# Reading an antibody interface against a BLUF domain

The target was a BLUF domain-containing protein from Brevundimonas, possibly one domain of a longer chain. BLUF domains are known as flavin-based sensors of blue light. The binding site covered the edge of a β-sheet and the helices and loops flanking it, and the binder was an antibody Fv.

Target sequence: MSGELERLIYASQATRDYPSLEAIAGIVEVSDRNNRQNGVTGALVLADGVFLQVLEGAAPDIELTLSRLLRDPRHTDLQVLQRHPVGFRQFEGWGLVGAALEPTRQSVMDELIGFAQADPDYVVDRVRTLVADQASREAGGRSNDSI

Starting Fv: VH: EVQLVQSGAEVKKPGASVKVSCKASGYTLKDYLMYWVRQAPGQGLEWIGEIQPYDGYTNFNEKFKSRATLTVDTSTSTAYLELSSLRSEDTAVYYCARAIFEYYWGQGTLVTVSS VL: DIQMTQSPSSLSASVGDRVTITCKASQNISRRLAWFQQKPGKAPKGLIRSASKLLSGVPSRFSGSGSGTDFTLTISSLQPEDFATYYCQQYYDRPLTFGQGTKVEIK

Co-folded model of the target and the binder:
Amino acid sequence: MSGELERLIYASQATRDYPSLEAIAGIVEVSDRNNRQNGVTGALVLADGVFLQVLEGAAPDIELTLSRLLRDPRHTDLQVLQRHPVGFRQFEGWGLVGAALEPTRQSVMDELIGFAQADPDYVVDRVRTLVADQASREAGGRSNDSI
Amino acid sequence: EVQLVQSGAEVKKPGASVKVSCKASGYTLKDYLMYWVRQAPGQGLEWIGEIQPYDGYTNFNEKFKSRATLTVDTSTSTAYLELSSLRSEDTAVYYCARAIFEYYWGQGTLVTVSS
Amino acid sequence: DIQMTQSPSSLSASVGDRVTITCKASQNISRRLAWFQQKPGKAPKGLIRSASKLLSGVPSRFSGSGSGTDFTLTISSLQPEDFATYYCQQYYDRPLTFGQGTKVEIK
Repeated sequence: MSGELERLIYASQATRDYPSLEAIAGIVEVSDRNNRQNGVTGALVLADGVFLQVLEGAAPDIELTLSRLLRDPRHTDLQVLQRHPVGFRQFEGWGLVGAALEPTRQSVMDELIGFAQADPDYVVDRVRTLVADQASREAGGRSNDSI
Repeated sequence: EVQLVQSGAEVKKPGASVKVSCKASGYTLKDYLMYWVRQAPGQGLEWIGEIQPYDGYTNFNEKFKSRATLTVDTSTSTAYLELSSLRSEDTAVYYCARAIFEYYWGQGTLVTVSS
Repeated sequence: DIQMTQSPSSLSASVGDRVTITCKASQNISRRLAWFQQKPGKAPKGLIRSASKLLSGVPSRFSGSGSGTDFTLTISSLQPEDFATYYCQQYYDRPLTFGQGTKVEIK
């Protein structure tokens, strides 16, 4: 049993239209729960029908998660852009945290995909910023906290 | 740089089989979906099917499903299309192509089926 | 199966002309449409994905638009090297399907 962490970056095409983070909230919630149970942490970015995920975990846990993702009918054309050992988690505390890009920022997704092999650390830093920005918009835009 | 290099032209008789190879370089074959497409002389493009090399899962156009086999050999970074029970209408250029986010095409393999 | 219908089947135009090619899907495919250019004897070359996103190395005179069922490829100022056949392709559902092609002739 390896204790070494791996990071997986993949992209895929959604099989349905998801115009916002709320549209995929159920997917994110279930994935967050399943990933926590399986020792996986990560983030999801959605833009213009494209998913990009960064996942972190031990190699066997990543492999199991990837095998389920390859058969998930909610997307197709899954491509592994990067898979490498890493020294620490960058999404600790979330099995999956998500961001949805507004139409005017869809070129950010092209940037993430384009750099995933050449500079994966840049991609991860960018994704961390995107999910942090999403969390700030949701917190600032909600009039009531939920229980 | 990403390249897909296909095997050379083939001449076959009706009823025979052909196996076209597609060697990938500049990326890890296992990580990307691969399409197979053909083009009969003077005609448009027709999708044959696809393979997910990570686990070998395939989808086919129903037209080819009973006669086409897609495989990969990750140790040689090579994908294969095998088409059996060839007919004259299978005369076409056969292409491999790497999937949707960026498009890379092999140079094509002419398969001629004649008696 | 999703049918893709291109129009026109062929066209002739002069260098510098604006050229528009249309592609109609038999059902809603969202924005999951690509455009390809093919010159005689050559493999297809990707131009556009996601209906409007220019692929790397494609000149800015090419543009795409549309969503749902109706899509267009526009060449804003036709150049001699743009003589080719153009194909649309949907990747919304399997089987993947192509339009029948539009041949663009210079002059």

Every structure and binding effect described here was computed, not measured. Heavy-chain residues carry the prefix H:, light-chain residues carry L:, and target residues have no prefix. Numbering runs sequentially along each chain. Each mutant was built from and compared with the reference, the best design up to that point.

## 1. H:D31Y

H:D31, in CDR-H1, lay against V80 on a target strand and formed a backbone-to-backbone hydrogen bond with it. Predicted binding to the target improved after H:D31Y, and the mutant became the reference.

The tyrosine kept both interactions, while H:Y54 stopped packing against E63. An aromatic ring may suit a valine neighbor better than a carboxylate does, but the contacts did not clearly explain the gain.

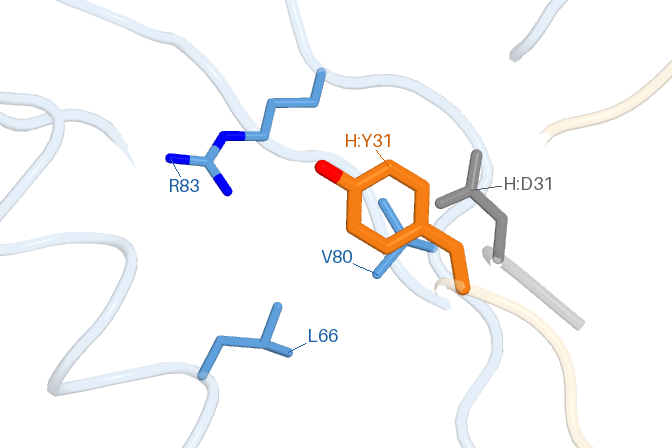
H:D31Y near L66, V80 and R83, with the old side chain in gray, the new one in orange and target residues in blue. Only one of the repeated predictions is pictured each time, with dashes for its possible hydrogen bonds; the description keeps to bonds found in a majority of the models.

## 2. H:E102Y

H:E102, in CDR-H3, had no stable contact with the target. In terms of predicted binding, H:E102Y was a large step backward from the reference.

The mutant could not be placed reliably on the target. Perhaps the ring had no room among its neighbors in this design.

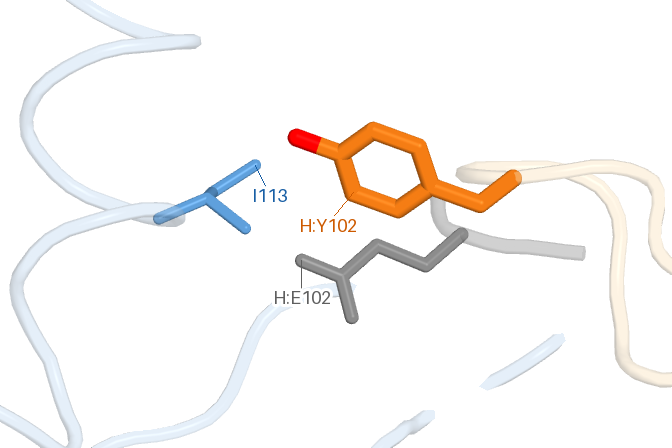
H:E102Y shown with the target's I113.

## 3. H:Y31W + H:E102Y

H:Y31 held V80 through packing and a backbone hydrogen bond, whereas H:E102 made no lasting contact. The computed consequence of H:Y31W + H:E102Y was greatly weakened binding.

No dependable binding geometry emerged. H:E102Y had already been damaging alone, so this mutant said little about the tryptophan.

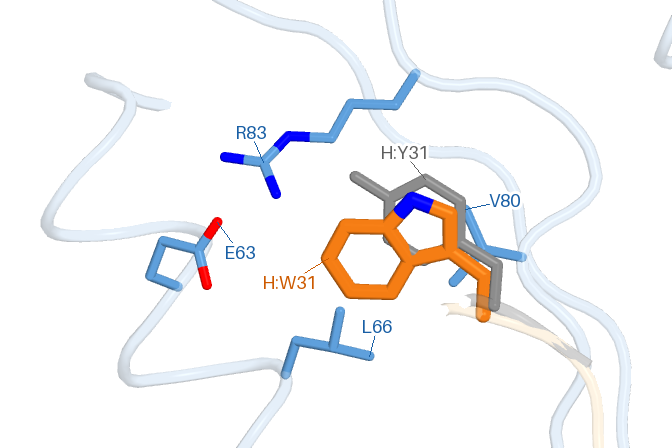
H:Y31W near E63, L66, V80 and R83, with the mutant superimposed on the earlier design's pose.

## 4. H:D55R

H:D55, in CDR-H2, formed a salt bridge with R71. The H:D55R mutant had far lower predicted affinity than the reference.

Its position on the target was uncertain. The charge reversal would have set one arginine opposite another, probably turning attraction into repulsion.

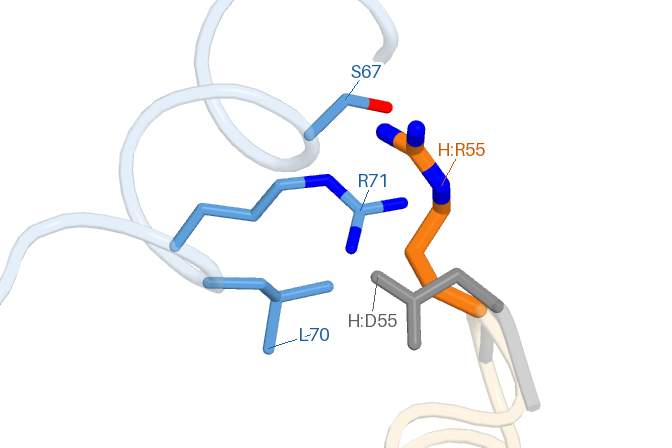
H:D55R beside S67, L70 and R71, with the mutant overlaid on the earlier design's pose.

## 5. H:Y31W

This time H:Y31, the backbone partner and packing neighbor of V80, was replaced on its own. H:Y31W was predicted to strongly disfavor complex formation.

The model did not settle on a trustworthy complex. The larger indole may not have fitted while the loop was held against the V80 backbone.

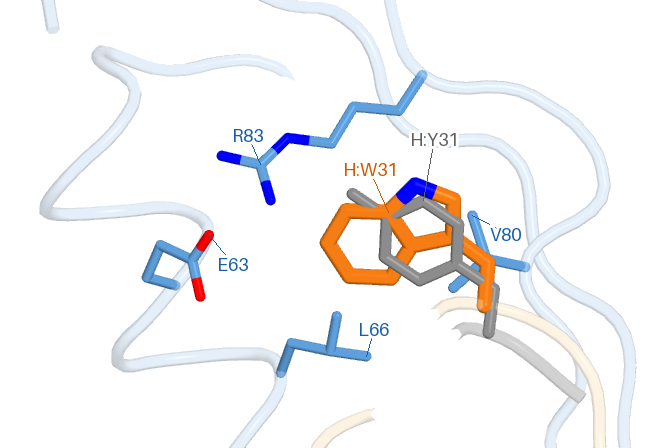
H:Y31W with E63, L66, V80 and R83.

## 6. L:K53T

In the reference, L:K53 of CDR-L2 made salt bridges with D48 and D110. Modelled binding to the target was reduced after L:K53T, so the lysine stayed.

The threonine only grazed D110. A short, neutral side chain presumably could not replace a long, positive one between these acids.

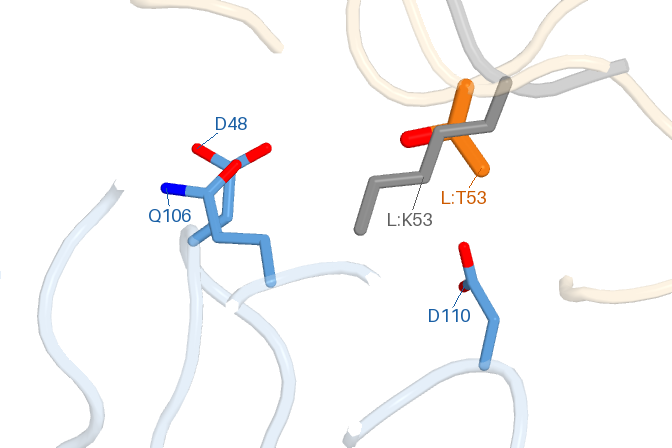
L:K53T near D48, Q106 and D110.

## 7. H:Y32D + H:E102Y

H:Y32, in CDR-H1, packed against Q79 and hydrogen-bonded to Q117, while H:E102 still lacked a steady partner. In terms of predicted binding, H:Y32D + H:E102Y was an improvement over the reference, and both substitutions were carried forward.

H:D32 stayed against Q79 and hydrogen-bonded to the V80 backbone. H:Y102 packed against L81, I113 and Q117, used its own backbone to bond with Q79, and hydrogen-bonded to the backbones of I113 and Q117. CDR-H1 also rearranged its contacts. H:K30 paired with E63, and H:Y31 gave up its backbone bond to V80 while taking over contacts with E63 and L66 from H:Y54.

Since H:E102Y alone had scored poorly, the two positions appeared coupled. Both tyrosines reached for Q117, so shortening H:32 plausibly made room for the ring at H:102.

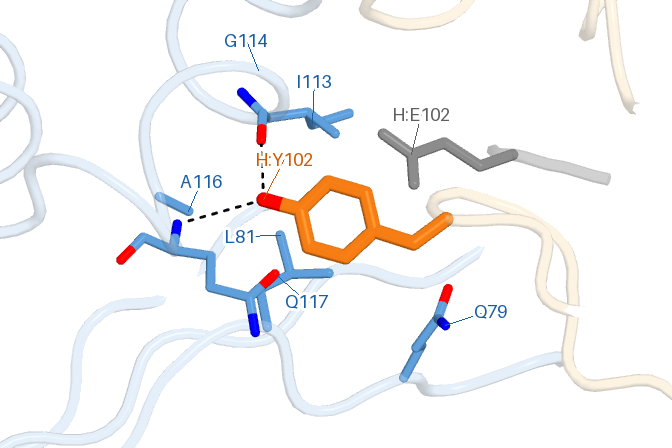
H:E102Y among Q79, L81, I113, G114, A116 and Q117.

## 8. H:R98Q

H:R98, at the base of CDR-H3, rested on Q79 and hydrogen-bonded to the V80 backbone. The computed consequence of H:R98Q was roughly preserved binding, and the reference was retained.

The glutamine made no persistent target contact. The arginine's interactions therefore seemed dispensable, perhaps because H:D32 engaged the same residues.

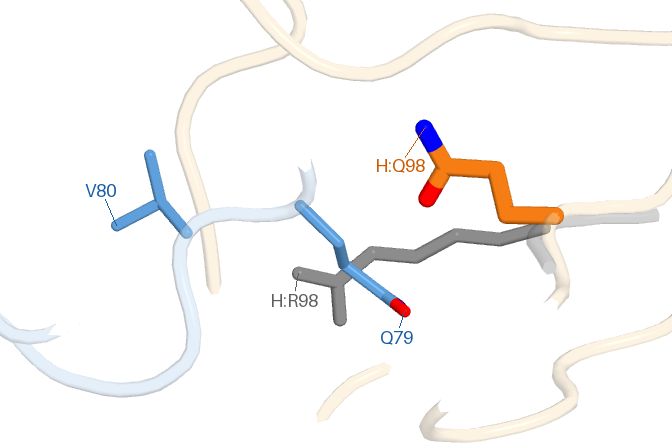
H:R98Q next to Q79 and V80.

## 9. H:L33K

H:L33, in CDR-H1, packed against D77 in a target loop. The H:L33K mutant had higher predicted affinity than the reference and replaced it.

The lysine formed a salt bridge with D77 and a hydrogen bond with T76, while H:Y31 lost its bond to E63. Giving the carboxylate a positive partner in place of a hydrocarbon was the likely benefit.

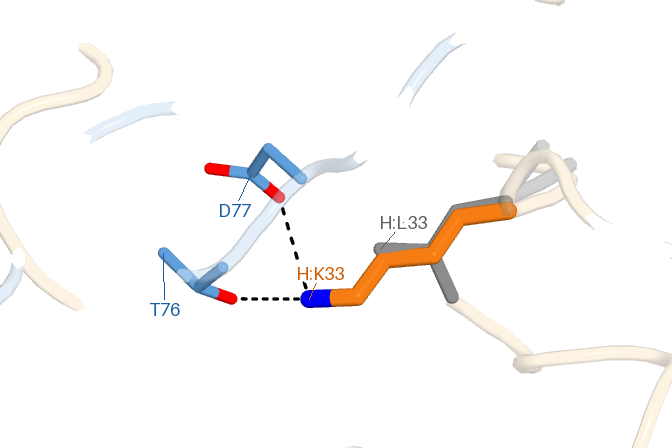
H:L33K with T76 and D77.

## 10. H:Y31S + H:Y104R

By now H:Y31 lay across L66, L70 and V80, and H:Y104 in CDR-H3 just brushed Q117. H:Y31S + H:Y104R was expected to disfavor complex formation severely.

No convincing pose was found. Serine would have left the hydrophobic patch uncovered, but the arginine could also have been responsible.

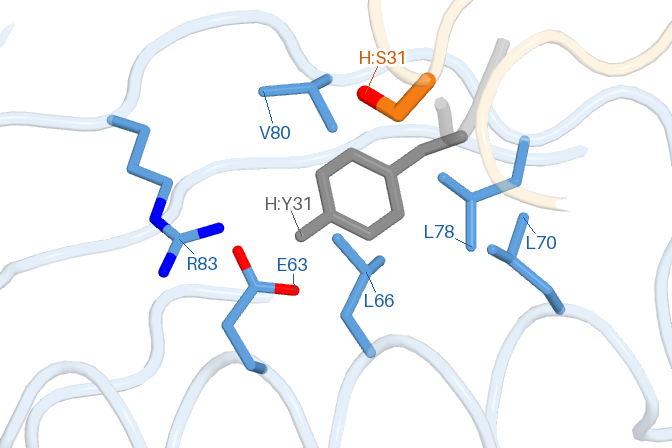
H:Y31S amid E63, L66, L70, L78, V80 and R83.

## 11. H:D32Y + L:K53T

H:D32 contacted Q79 and the V80 backbone, and L:K53 now simply packed against D110. Predicted binding to the target fell sharply after H:D32Y + L:K53T.

The Fv shifted on the target. The restored tyrosine touched Q79 and L81 and bonded to Q117, the threonine hardly reached D110, and the salt bridge from H:K30 to E63 disappeared. Renewed crowding between H:Y32 and H:Y102 would fit mutants 2 and 7, although the light-chain substitution may have contributed.

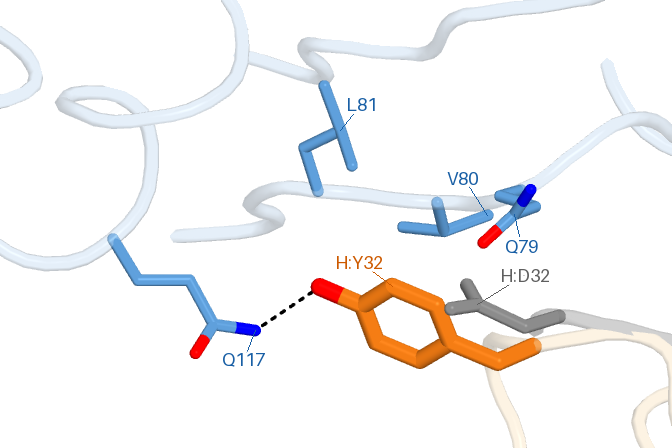
H:D32Y near Q79, V80, L81 and Q117, with the old binder superimposed on the new pose.

## 12. H:Y35D + H:F101L + L:R31A

H:Y35 hydrogen-bonded to D77, and L:R31 in CDR-L1 formed a salt bridge with D48. H:F101 in CDR-H3 nestled among A11, S12, Q13, V50, Q79 and I113, with its backbone bonded to Q79. In terms of modelled binding, H:Y35D + H:F101L + L:R31A was a major step backward.

The aspartate and alanine had no steady target contacts, and the leucine only skimmed I113. Neighboring H:Y102 also lost its hold on Q79 and Q117. An underfilled pocket, a missing salt bridge and a new acid near D77 were all plausible causes that this mutant could not separate.

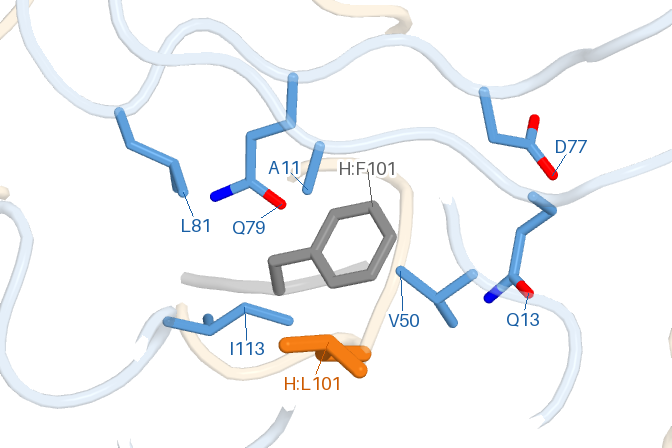
H:F101L surrounded by A11, Q13, V50, D77, Q79, L81 and I113.

## 13. H:D32H

H:D32 sat against Q79 and hydrogen-bonded to the V80 backbone. The predicted consequence of H:D32H was much weaker binding.

Histidine kept both contacts, but H:K33 lost its salt bridge with D77, and H:R98 let go of Q79 and V80. New interactions from H:Y31 to E63 and R83, and from H:D55 to R71, evidently did not compensate. The ring's bulk or the loss of negative charge may have disturbed the nearby basic side chains.

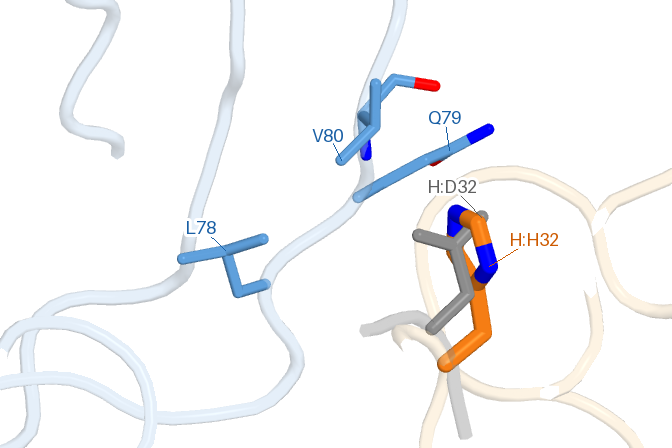
H:D32H alongside L78, Q79 and V80.

## 14. H:Y31W + L:K53T + L:D93E

H:Y31 covered L66, L70 and V80, L:K53 leaned on D110, and L:D93 in CDR-L3 had no regular target contact. The H:Y31W + L:K53T + L:D93E mutant had higher predicted affinity than the reference, and all three substitutions were kept.

The tryptophan extended the packing to E63, the threonine packed against and hydrogen-bonded to D110, and the glutamate remained without a partner. H:Q52 gained contact with L70, while H:K33 lost its bond to T76.

H:Y31W and L:K53T had each lowered predicted binding in an earlier reference. Since then, H:31 had released the V80 backbone and L:K53 had lost its salt bridges, which may have made both substitutions easier to accept. No single substitution could be credited.

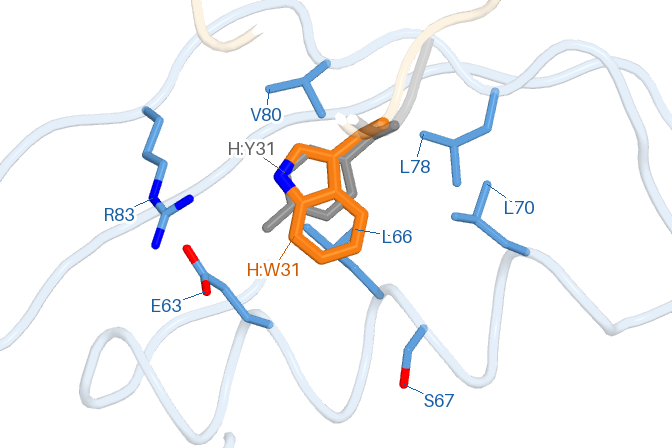
H:Y31W with E63, L66, S67, L70, L78, V80 and R83.

## The final design and what the target favors

Mutant 14 was the best design overall, with a confidently modelled interface and far better predicted binding than the start. It carried H:D31W + H:Y32D + H:L33K + H:E102Y + L:K53T + L:D93E.

Final Fv: VH: EVQLVQSGAEVKKPGASVKVSCKASGYTLKWDKMYWVRQAPGQGLEWIGEIQPYDGYTNFNEKFKSRATLTVDTSTSTAYLELSSLRSEDTAVYYCARAIFYYYWGQGTLVTVSS VL: DIQMTQSPSSLSASVGDRVTITCKASQNISRRLAWFQQKPGKAPKGLIRSASTLLSGVPSRFSGSGSGTDFTLTISSLQPEDFATYYCQQYYERPLTFGQGTKVEIK

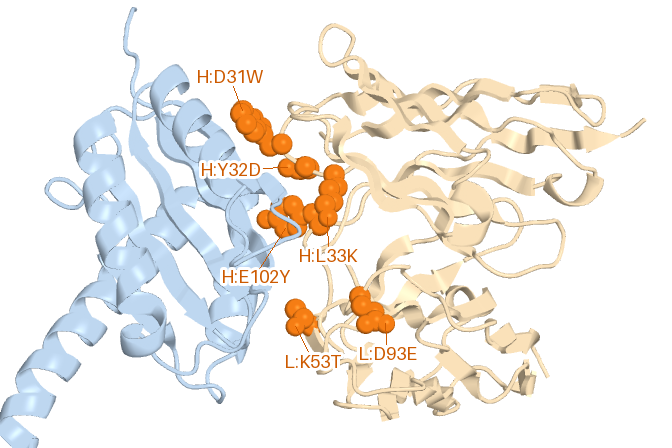
The final complex, with the target in pale blue, the binder in pale orange and side chains that differ from the start as orange spheres.

The predictions favored aromatic side chains on three patches: H:31 over L66, L70 and V80, H:F101 between the sheet and I113, and H:Y102 against L81, I113 and Q117. Tyrosine at H:102, and tryptophan at H:31, succeeded only in designs with the small aspartate at H:32.

Around this core, the models favored positive partners for the target's acids. H:K33 opposite D77 had the most direct support, and the final interface also paired H:K30 with E63, L:R94 with D77, L:R31 with D48 and L:R49 with D110. H:R98 was replaceable, and L:53 accepted threonine only in the final combination.

The predictions argued against a ring at H:32 alongside H:Y102 and against arginine at H:55, near R71. Shrinking H:31 or H:F101 also looked unfavorable, though each was tested only together with other substitutions.